# Side-chain edits in an antibody Fv directed at an Asticcacaulis antirestriction protein

The target was an antirestriction protein from Asticcacaulis: MSQALVAAVSPITLIPDEERGSFIPKLLPGVPLIMAENYIFDILSNLCRDYRGGLWNYYRTHNGALYSAPTGYGQMRLMCDGNFFDDEMSEDAAGIVATLFTLSHLSFRYPSDAIATNYEKLREFSYRHPESVLISRAID

Starting Fv, with the heavy (HC) and light (LC) chains each numbered sequentially: VH: EVQLVESGGGLIQPGGSLRLSCAASGLTFRSYFMSWVRQAPGKGLEWVSVLNFDDDTSYAGSVKGRFTISRDNSKNTLYLQMNSLRAEDTAVYYCARESHFHHLRVWGQGTTVTVSS VL: DIQMTQSPSSLSASVGDRVTITCRASQSIYKGLNWYQQKPGKAPKLLIYAASRLESGVPSRFSGSGSGTDFTLTISSLQPEDFATYYCQQDLNIRSLTFGPGTKVDIK

Predicted starting complex, target first:
């Protein structure tokens, strides 16, 4: 990628407060709204014993994926029993992990080209994340 | 030390039934997608079935209605019930655990099913 | 279902040759394309995921490229242990993880 292209594109964009209400329907089109809103929180609660709720930020990645991440935690300890992952990562990386699980699970249950495409794009973004090794180990 | 071991293959007549098992060690099936993939003698790989973490299933058209994938998380074992077997079902059957990125990283050694008179 | 094709169906090559295998999907799968190697009597082994990313432990002579519908696996300098059958597989539609028909690479 040229230097000019890199300089013009931020890796992620914070979704502003006035657009928050439309984020979940865009992330998970065709999923019942109550389920969609709760699923990612439930996933993170299962992965992180120290998760205690709070505000989440919504993001768009430079390659067009959507994800959400908790705020106010800094580092979070995630434990994935199935692959024996037990390590710390930033709240941003934890949010990406939780969003990837959510998209995968709900894409199977509510098949949609839009959910499958967002999943593939977020997966691609995660390979380039500064914590890509931790994310990949958690998802393994 | 992660292992998948298939069993239950054998020789069966057309119209018969078999149940394949896939036992895991060093990993759990809970919260994972699990697949069966088969390979007829001298032929390529054919995806057969997948089961998600919540026991929803999907099947290849060639086996739909005849094969049933299931699991028992307490025994850490995946199953493939095969009914109304046909000669074209003759193959080595592999189980595989998908990564959560859906890459087939962990495979068993395969078990052979032969359907002939 | 997403249909996968491969070309050629087989090839003969010598140690040291550059080998190129192609894979085509019936619709765009973005970079949701994996490559597997299978030796006779063995289970398949993941080589490349996300079209171009090498699985851990895979030699750097293997490379993958492409996106959308057209993909390529390249072995830059064929080694004796690379004589095998190679399969592509799409993972965009996780309800049906279809494989290509395979490409057999034989010693010349």
């Amino acid at each position: 990628m040229s230097q000019a292209l890199v300089a013009a594109v931020s890796p992620i964009t914070l979704i502003p407060d006035e657009e928050r209400g439309s984020f979940i329907p865009k992330l998970l089109p065709g999923v019942p709204l109550i389920m969609a809103e709760n699923y990612i929180f439930d996933i993170l609660s299962n992965l992180c014993r120290d998760y205690r709720g709070g505000l989440w930020n919504y993001y768009r990645t430079h390659n067009g994926a959507l994800y959400s991440a908790p705020t106010g935690y800094g580092q979070m300890r995630l434990m994935c029993d199935g692959n024996f992952f037990d390590d710390e990562m930033s709240e941003d990386a934890a949010g990406i992990v939780a969003t990837l699980f959510t998209l995968s699970h709900l894409s199977f249950r509510y098949p949609s080209d839009a959910i499958a495409t967002n999943y593939e794009k977020l997966r691609e973004f995660s390979y380039r994340h500064p914590e890509s090794v931790l994310i990949s180990r958690a998802i393994d | 030390e992660v292992q998948l071991v298939e069993s239950g293959g054998g020789l069966i007549q057309p119209g018969g039934s078999l149940r394949l098992s896939c036992a895991a060690s060093g990993l759990t099936f809970r919260s994972y997608f699990m697949s069966w993939v088969r390979q007829a003698p001298g032929k390529g790989l054919e995806w057969v079935s997948v089961l998600n973490f919540d026991d929803d299933t999907s099947y290849a058209g060639s086996v739909k209605g005849r094969f049933t994938i299931s699991r028992d998380n307490s025994k850490n074992t995946l199953y493939l019930q095969m009914n109304s077997l046909r000669a074209e079902d003759t193959a080595v059957y592999y189980c595989a655990r998908e990564s959560h990125f859906h890459h087939l990283r962990v495979w068993g050694q395969g078990t052979t099913v032969t359907v002939s008179s | 279902d997403i249909q996968m094709t491969q070309s050629p169906s087989s090839l003969s090559a010598s140690v040291g040759d550059r080998v190129t295998i192609t894979c085509r999907a019936s619709q765009s799968i973005y970079k949701g394309l994996n490559w597997y190697q299978q030796k006779p009597g063995k289970a398949p082994k993941l080589l490349i995921y996300a079209a171009s990313r090498l699985e851990s432990g895979v030699p750097s002579r293997f490379s993958g490229s492409g996106s959308g519908t057209d993909f390529t696996l390249t072995i830059s300098s064929l080694q004796p242990e690379d004589f095998a059958t190679y399969y592509c597989q799409q993972d965009l539609n996780i309800r049906s993880l279809t494989f290509g028909p395979g490409t057999k690479v034989d010693i010349k």

None of these designs was made or assayed, and all structures and effects on binding are predictions.

## 1. HC His100 to Tyr

Changing HC histidine 100 to tyrosine was predicted to diminish binding severely. The histidine had rested against target Phe101 and Ile139, with its backbone hydrogen-bonded to target Tyr119 and the Ile139 backbone. The tyrosine variant could not be placed reliably, so its contacts offered no explanation. The starting design remained the reference, the best design so far and the basis for the next trial.

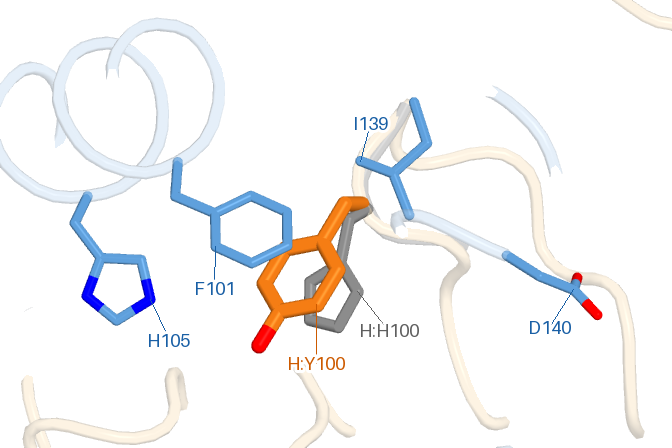
HC histidine 100 (gray) to tyrosine (orange), with target Phe101, His105, Ile139 and Asp140 in blue. Throughout, dashed lines are the polar contacts of just the one model drawn; the description keeps to bonds found in a majority of the models.

## 2. LC Asp91 to Ala

With LC aspartate 91 changed to alanine, predicted affinity decreased. The aspartate had formed a salt bridge with target Arg123, whereas alanine only grazed target Glu120. LC Lys31 and Leu92 also lost their contacts with that glutamate. A methyl group may have been too small to engage this charged patch or support the neighbouring contacts. The edit was dropped.

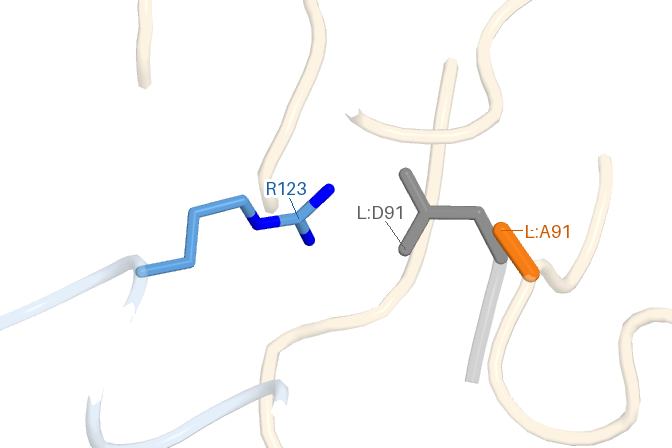
LC aspartate 91 to alanine, with target Arg123.

## 3. LC Leu92 to Phe

The edit of LC leucine 92 to phenylalanine was predicted to boost binding. Leucine had contacted only target Glu120, while the ring extended along the helix to Asp113 and Ala116 as well. The broader side chain probably covered more of this surface, where even acidic residues offer carbon atoms for packing. LC Lys31 and Arg53 also ceased to sit near the like-charged target Arg128. This design became the reference.

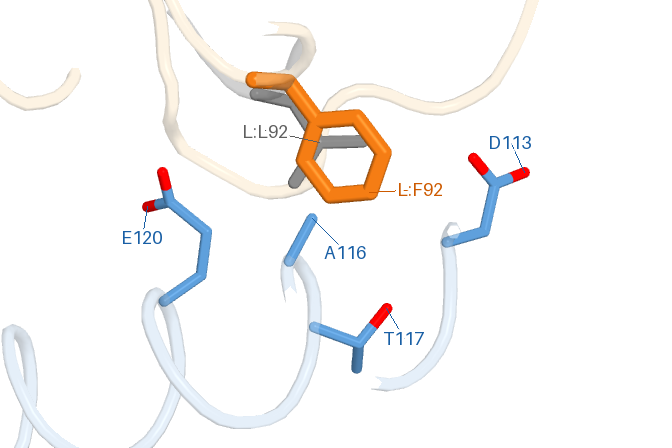
LC leucine 92 to phenylalanine, with target Asp113, Ala116, Thr117 and Glu120.

## 4. HC Asp54 to Glu, His100 to Tyr and Phe101 to Gln

A design combining HC aspartate 54 to glutamate, histidine 100 to tyrosine and phenylalanine 101 to glutamine was predicted to bind more tightly. HC position 54 exchanged a salt bridge with target Arg109 for a hydrogen bond to target Tyr39. HC Tyr100 preserved the histidine's contacts and added packing and a hydrogen bond with target His105. HC Gln101 gave up packing against target Leu100 and Tyr127, but stayed against Arg123 and Ile139 and hydrogen-bonded to Tyr127 and Asp140.

The predicted gain came despite the loss of the salt bridge between LC Asp91 and target Arg123, and no single edit could be credited. Because HC Tyr100 alone had fared so poorly, its effect evidently depended on context, perhaps on having a slimmer neighbour at HC 101. All three edits were carried forward.

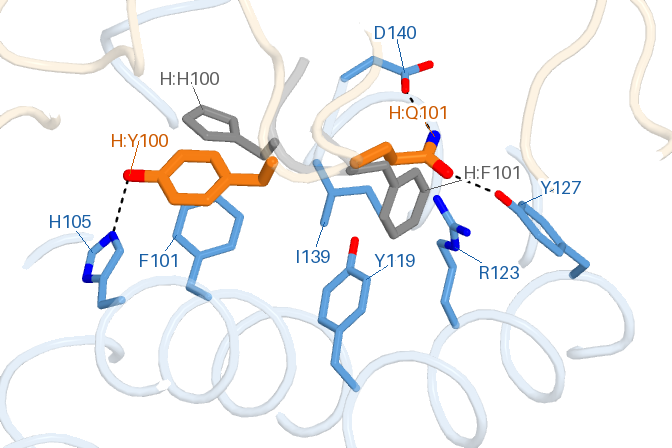
HC histidine 100 to tyrosine and phenylalanine 101 to glutamine, with target Phe101, His105, Tyr119, Arg123, Tyr127, Ile139 and Asp140.

## 5. HC Asp56 to Leu

Predicted affinity hardly moved when HC aspartate 56 was changed to leucine. Both residues lay against target Phe108, and leucine also reached target Arg109, while HC Tyr32 lost a hydrogen bond to the target Gly82 backbone. Extra hydrophobic surface beside an already well-covered ring apparently added little. The reference was retained.

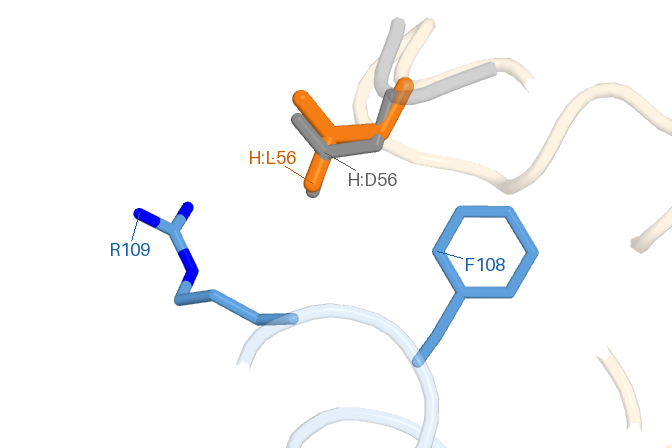
HC aspartate 56 to leucine, with target Phe108 and Arg109.

## 6. HC Tyr100 to Met

Changing HC tyrosine 100 to methionine was expected neither to help nor to hurt. Methionine kept the packing against target Phe101, His105 and Ile139, along with the backbone hydrogen bonds, but lacked the side-chain bond to His105. This suggested that filling the site mattered more than having a ring or hydroxyl. Tyrosine stayed in the reference.

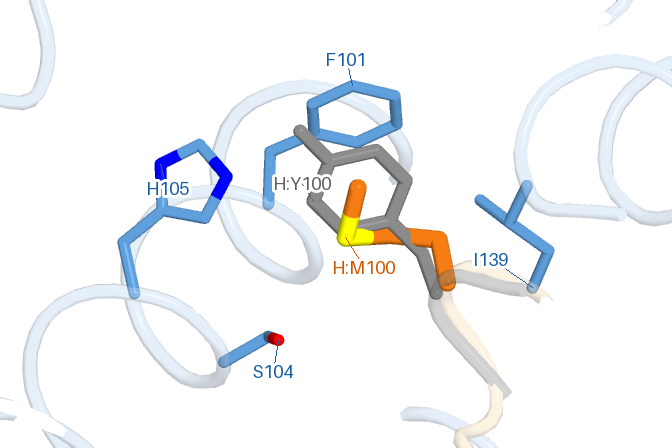
HC tyrosine 100 to methionine, with target Phe101, Ser104, His105 and Ile139.

## 7. HC Tyr32 to Phe

With HC tyrosine 32 changed to phenylalanine, the design was more likely to bind, by the model. Tyrosine had packed against target Gly82 and Asn83 and hydrogen-bonded to their backbone, whereas phenylalanine kept only the Gly82 packing. These losses did not explain the result, although the hydroxyl's bonds may not have repaid the cost of stripping water from it. The edit joined the reference, in which HC Tyr100 now contacted this same target loop.

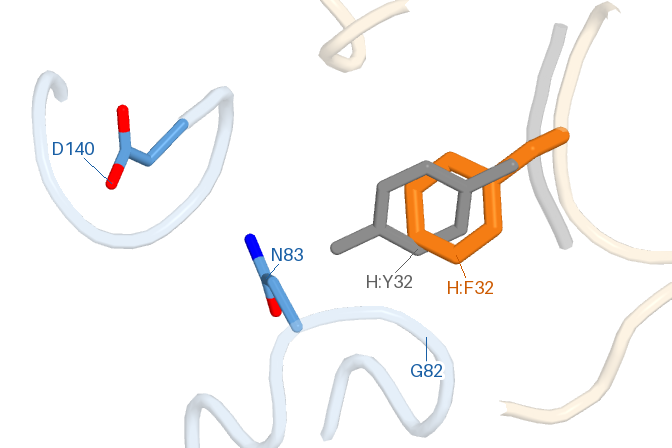
HC tyrosine 32 to phenylalanine, with target Gly82, Asn83 and Asp140.

## 8. HC Gly26 to Thr, Phe53 to Tyr and Gln101 to Thr

Together, HC glycine 26 to threonine, phenylalanine 53 to tyrosine and glutamine 101 to threonine were predicted to diminish binding. HC position 26 still only brushed target Phe84, and either ring at HC 53 lay against target His105. HC Thr101 lost glutamine's side-chain hydrogen bonds to target Arg123 and Tyr127, and HC Tyr100 shifted from target Gly82 and Asn83 to His105. Threonine's short reach was a plausible cause, but the trial did not isolate it. None of the edits was kept.

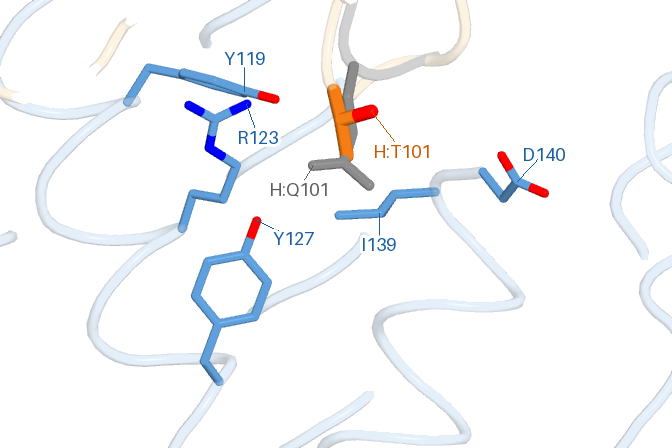
HC glutamine 101 to threonine, with target Tyr119, Arg123, Tyr127, Ile139 and Asp140.

## 9. HC Gln101 to Leu

After the edit of HC glutamine 101 to leucine, the Fv was predicted to bind more weakly. Leucine fitted against target Arg123, Ile139 and Asp140 and bonded to Arg123 through its backbone, but its side chain could not replace the amide's hydrogen bonds. HC Tyr100 again left target Gly82 and Asn83. In this background, the site appeared to prefer a polar tip to aliphatic bulk, and glutamine was retained.

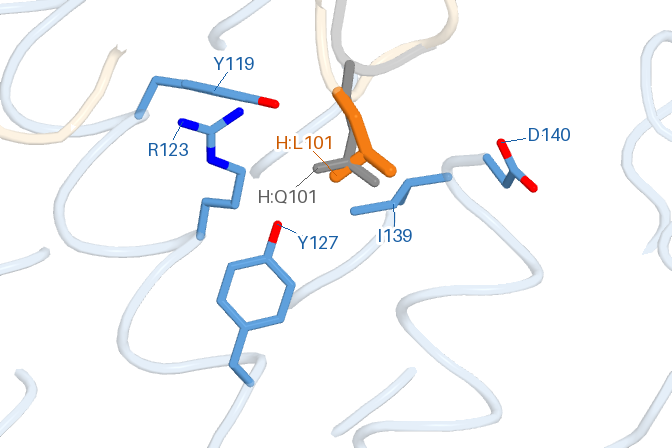
HC glutamine 101 to leucine, with target Tyr119, Arg123, Tyr127, Ile139 and Asp140.

## 10. LC Gln27 to Lys

Changing LC glutamine 27 to lysine left predicted affinity about level. A glancing contact with target Asp113 became a salt bridge, and LC Tyr30 gained packing against target Lys121. The new ion pair probably sat at the rim, where water competes for charged groups. The edit was not adopted.

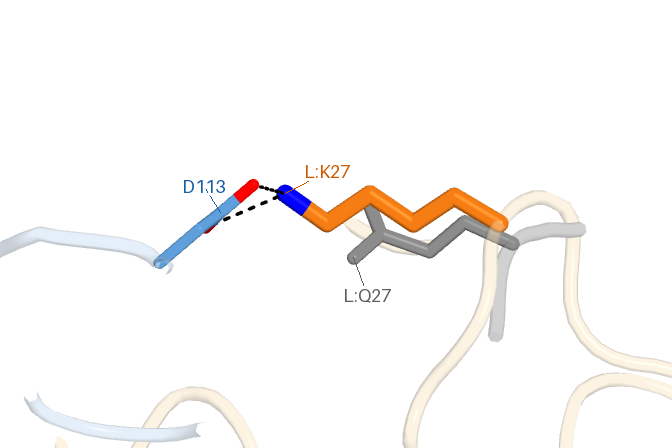
LC glutamine 27 to lysine, with target Asp113.

## 11. LC Arg53 to Ile

The design with LC arginine 53 changed to isoleucine was about as likely to bind as the reference, by the model. Both side chains leaned on target Tyr127, suggesting that this contact relied on nonpolar surface more than on charge. Arginine remained.

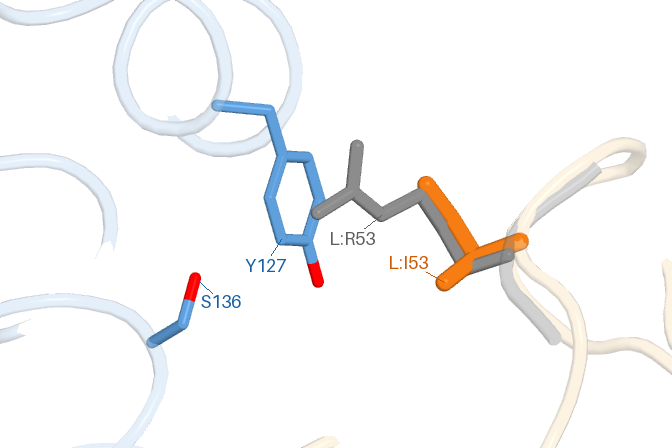
LC arginine 53 to isoleucine, with target Tyr127 and Ser136.

## 12. HC Asn52 to Ser

No appreciable change in binding was predicted for HC asparagine 52 to serine. The smaller residue maintained the contact with target Phe108, so the amide seemed dispensable. The reference was unchanged.

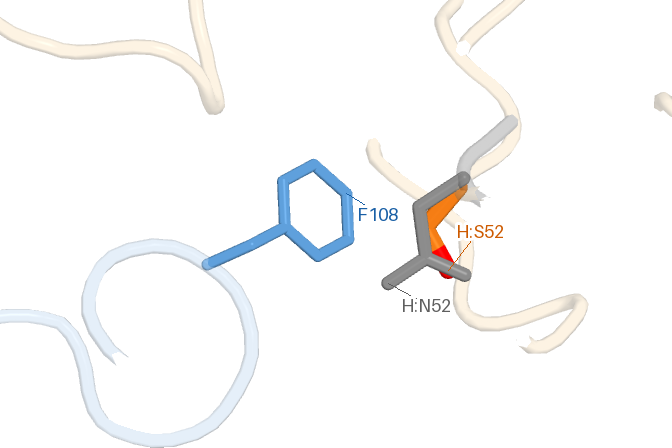
HC asparagine 52 to serine, with target Phe108.

## 13. HC Gly26 to Asp, HC Thr57 to Ser and LC Asp91 to Lys

Combining HC glycine 26 to aspartate, HC threonine 57 to serine and LC aspartate 91 to lysine was predicted to leave binding much the same. HC Asp26 made no lasting target contact, and HC Ser57, like threonine, only skimmed target Phe108. LC Asp91 had sat near the like-charged target Glu120. Lysine formed a salt bridge with that glutamate but approached target Arg123, possibly trading one repulsion for another. Offsetting effects among the edits could not be excluded, and none was carried forward.

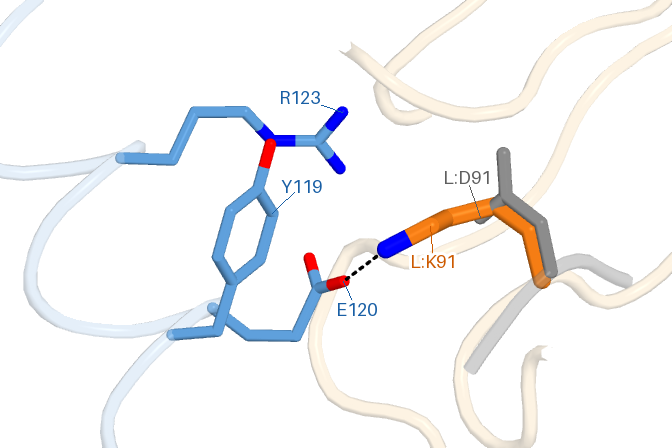
LC aspartate 91 to lysine, with target Tyr119, Glu120 and Arg123.

## 14. LC Tyr49 to Arg

The framework edit of LC tyrosine 49 to arginine was expected to hurt binding. Arginine hydrogen-bonded to target Tyr127, which tyrosine had scarcely reached. However, HC His102 lost its packing against target Ser104, and LC Lys31 lost its backbone hydrogen bond to target Arg123. The framework ring may have helped position the nearby binding loops. The edit was discarded.

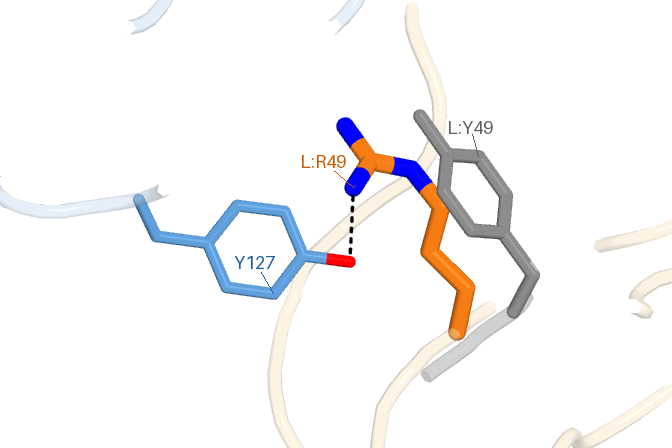
LC tyrosine 49 to arginine, with target Tyr127.

## Final design and target preferences

The best design was the reference established in trial 7, which was predicted to bind far more tightly than the start. It carried LC leucine 92 to phenylalanine together with HC tyrosine 32 to phenylalanine, aspartate 54 to glutamate, histidine 100 to tyrosine and phenylalanine 101 to glutamine.

Final sequence: VH: EVQLVESGGGLIQPGGSLRLSCAASGLTFRSFFMSWVRQAPGKGLEWVSVLNFEDDTSYAGSVKGRFTISRDNSKNTLYLQMNSLRAEDTAVYYCARESYQHHLRVWGQGTTVTVSS VL: DIQMTQSPSSLSASVGDRVTITCRASQSIYKGLNWYQQKPGKAPKLLIYAASRLESGVPSRFSGSGSGTDFTLTISSLQPEDFATYYCQQDFNIRSLTFGPGTKVDIK

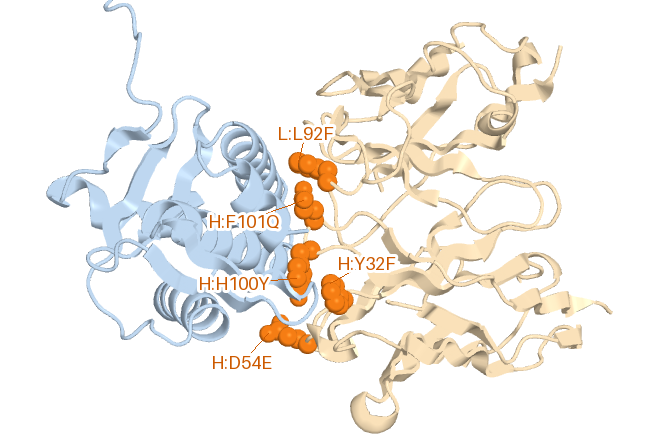
The final complex, with the target in pale blue, the binder in pale orange and the side chains that differ from the start as orange spheres.

The predictions favored a binder that surrounded target Phe108, using HC Phe33, Val50, Asn52 and Asp56 and LC Ile94 and Arg95. In the third HC loop, they favored a large side chain at position 100, tyrosine or methionine, against target Phe101 and Ile139, paired with HC Gln101 to hydrogen-bond to target Arg123 and Tyr127. HC His102 and Arg105 added polar contacts with target Ser104 and Asp140, respectively, but were never varied. Phenylalanine was preferred at LC 92, along the target helix from Asp113 to Glu120, and at HC 32, against target Gly82.

The predictions disfavored tyrosine at HC 100 as a lone edit to the start, leucine and possibly threonine at HC 101, alanine at LC 91 and arginine at LC 49. An added salt bridge or hydrogen bond was not in itself enough to increase predicted affinity.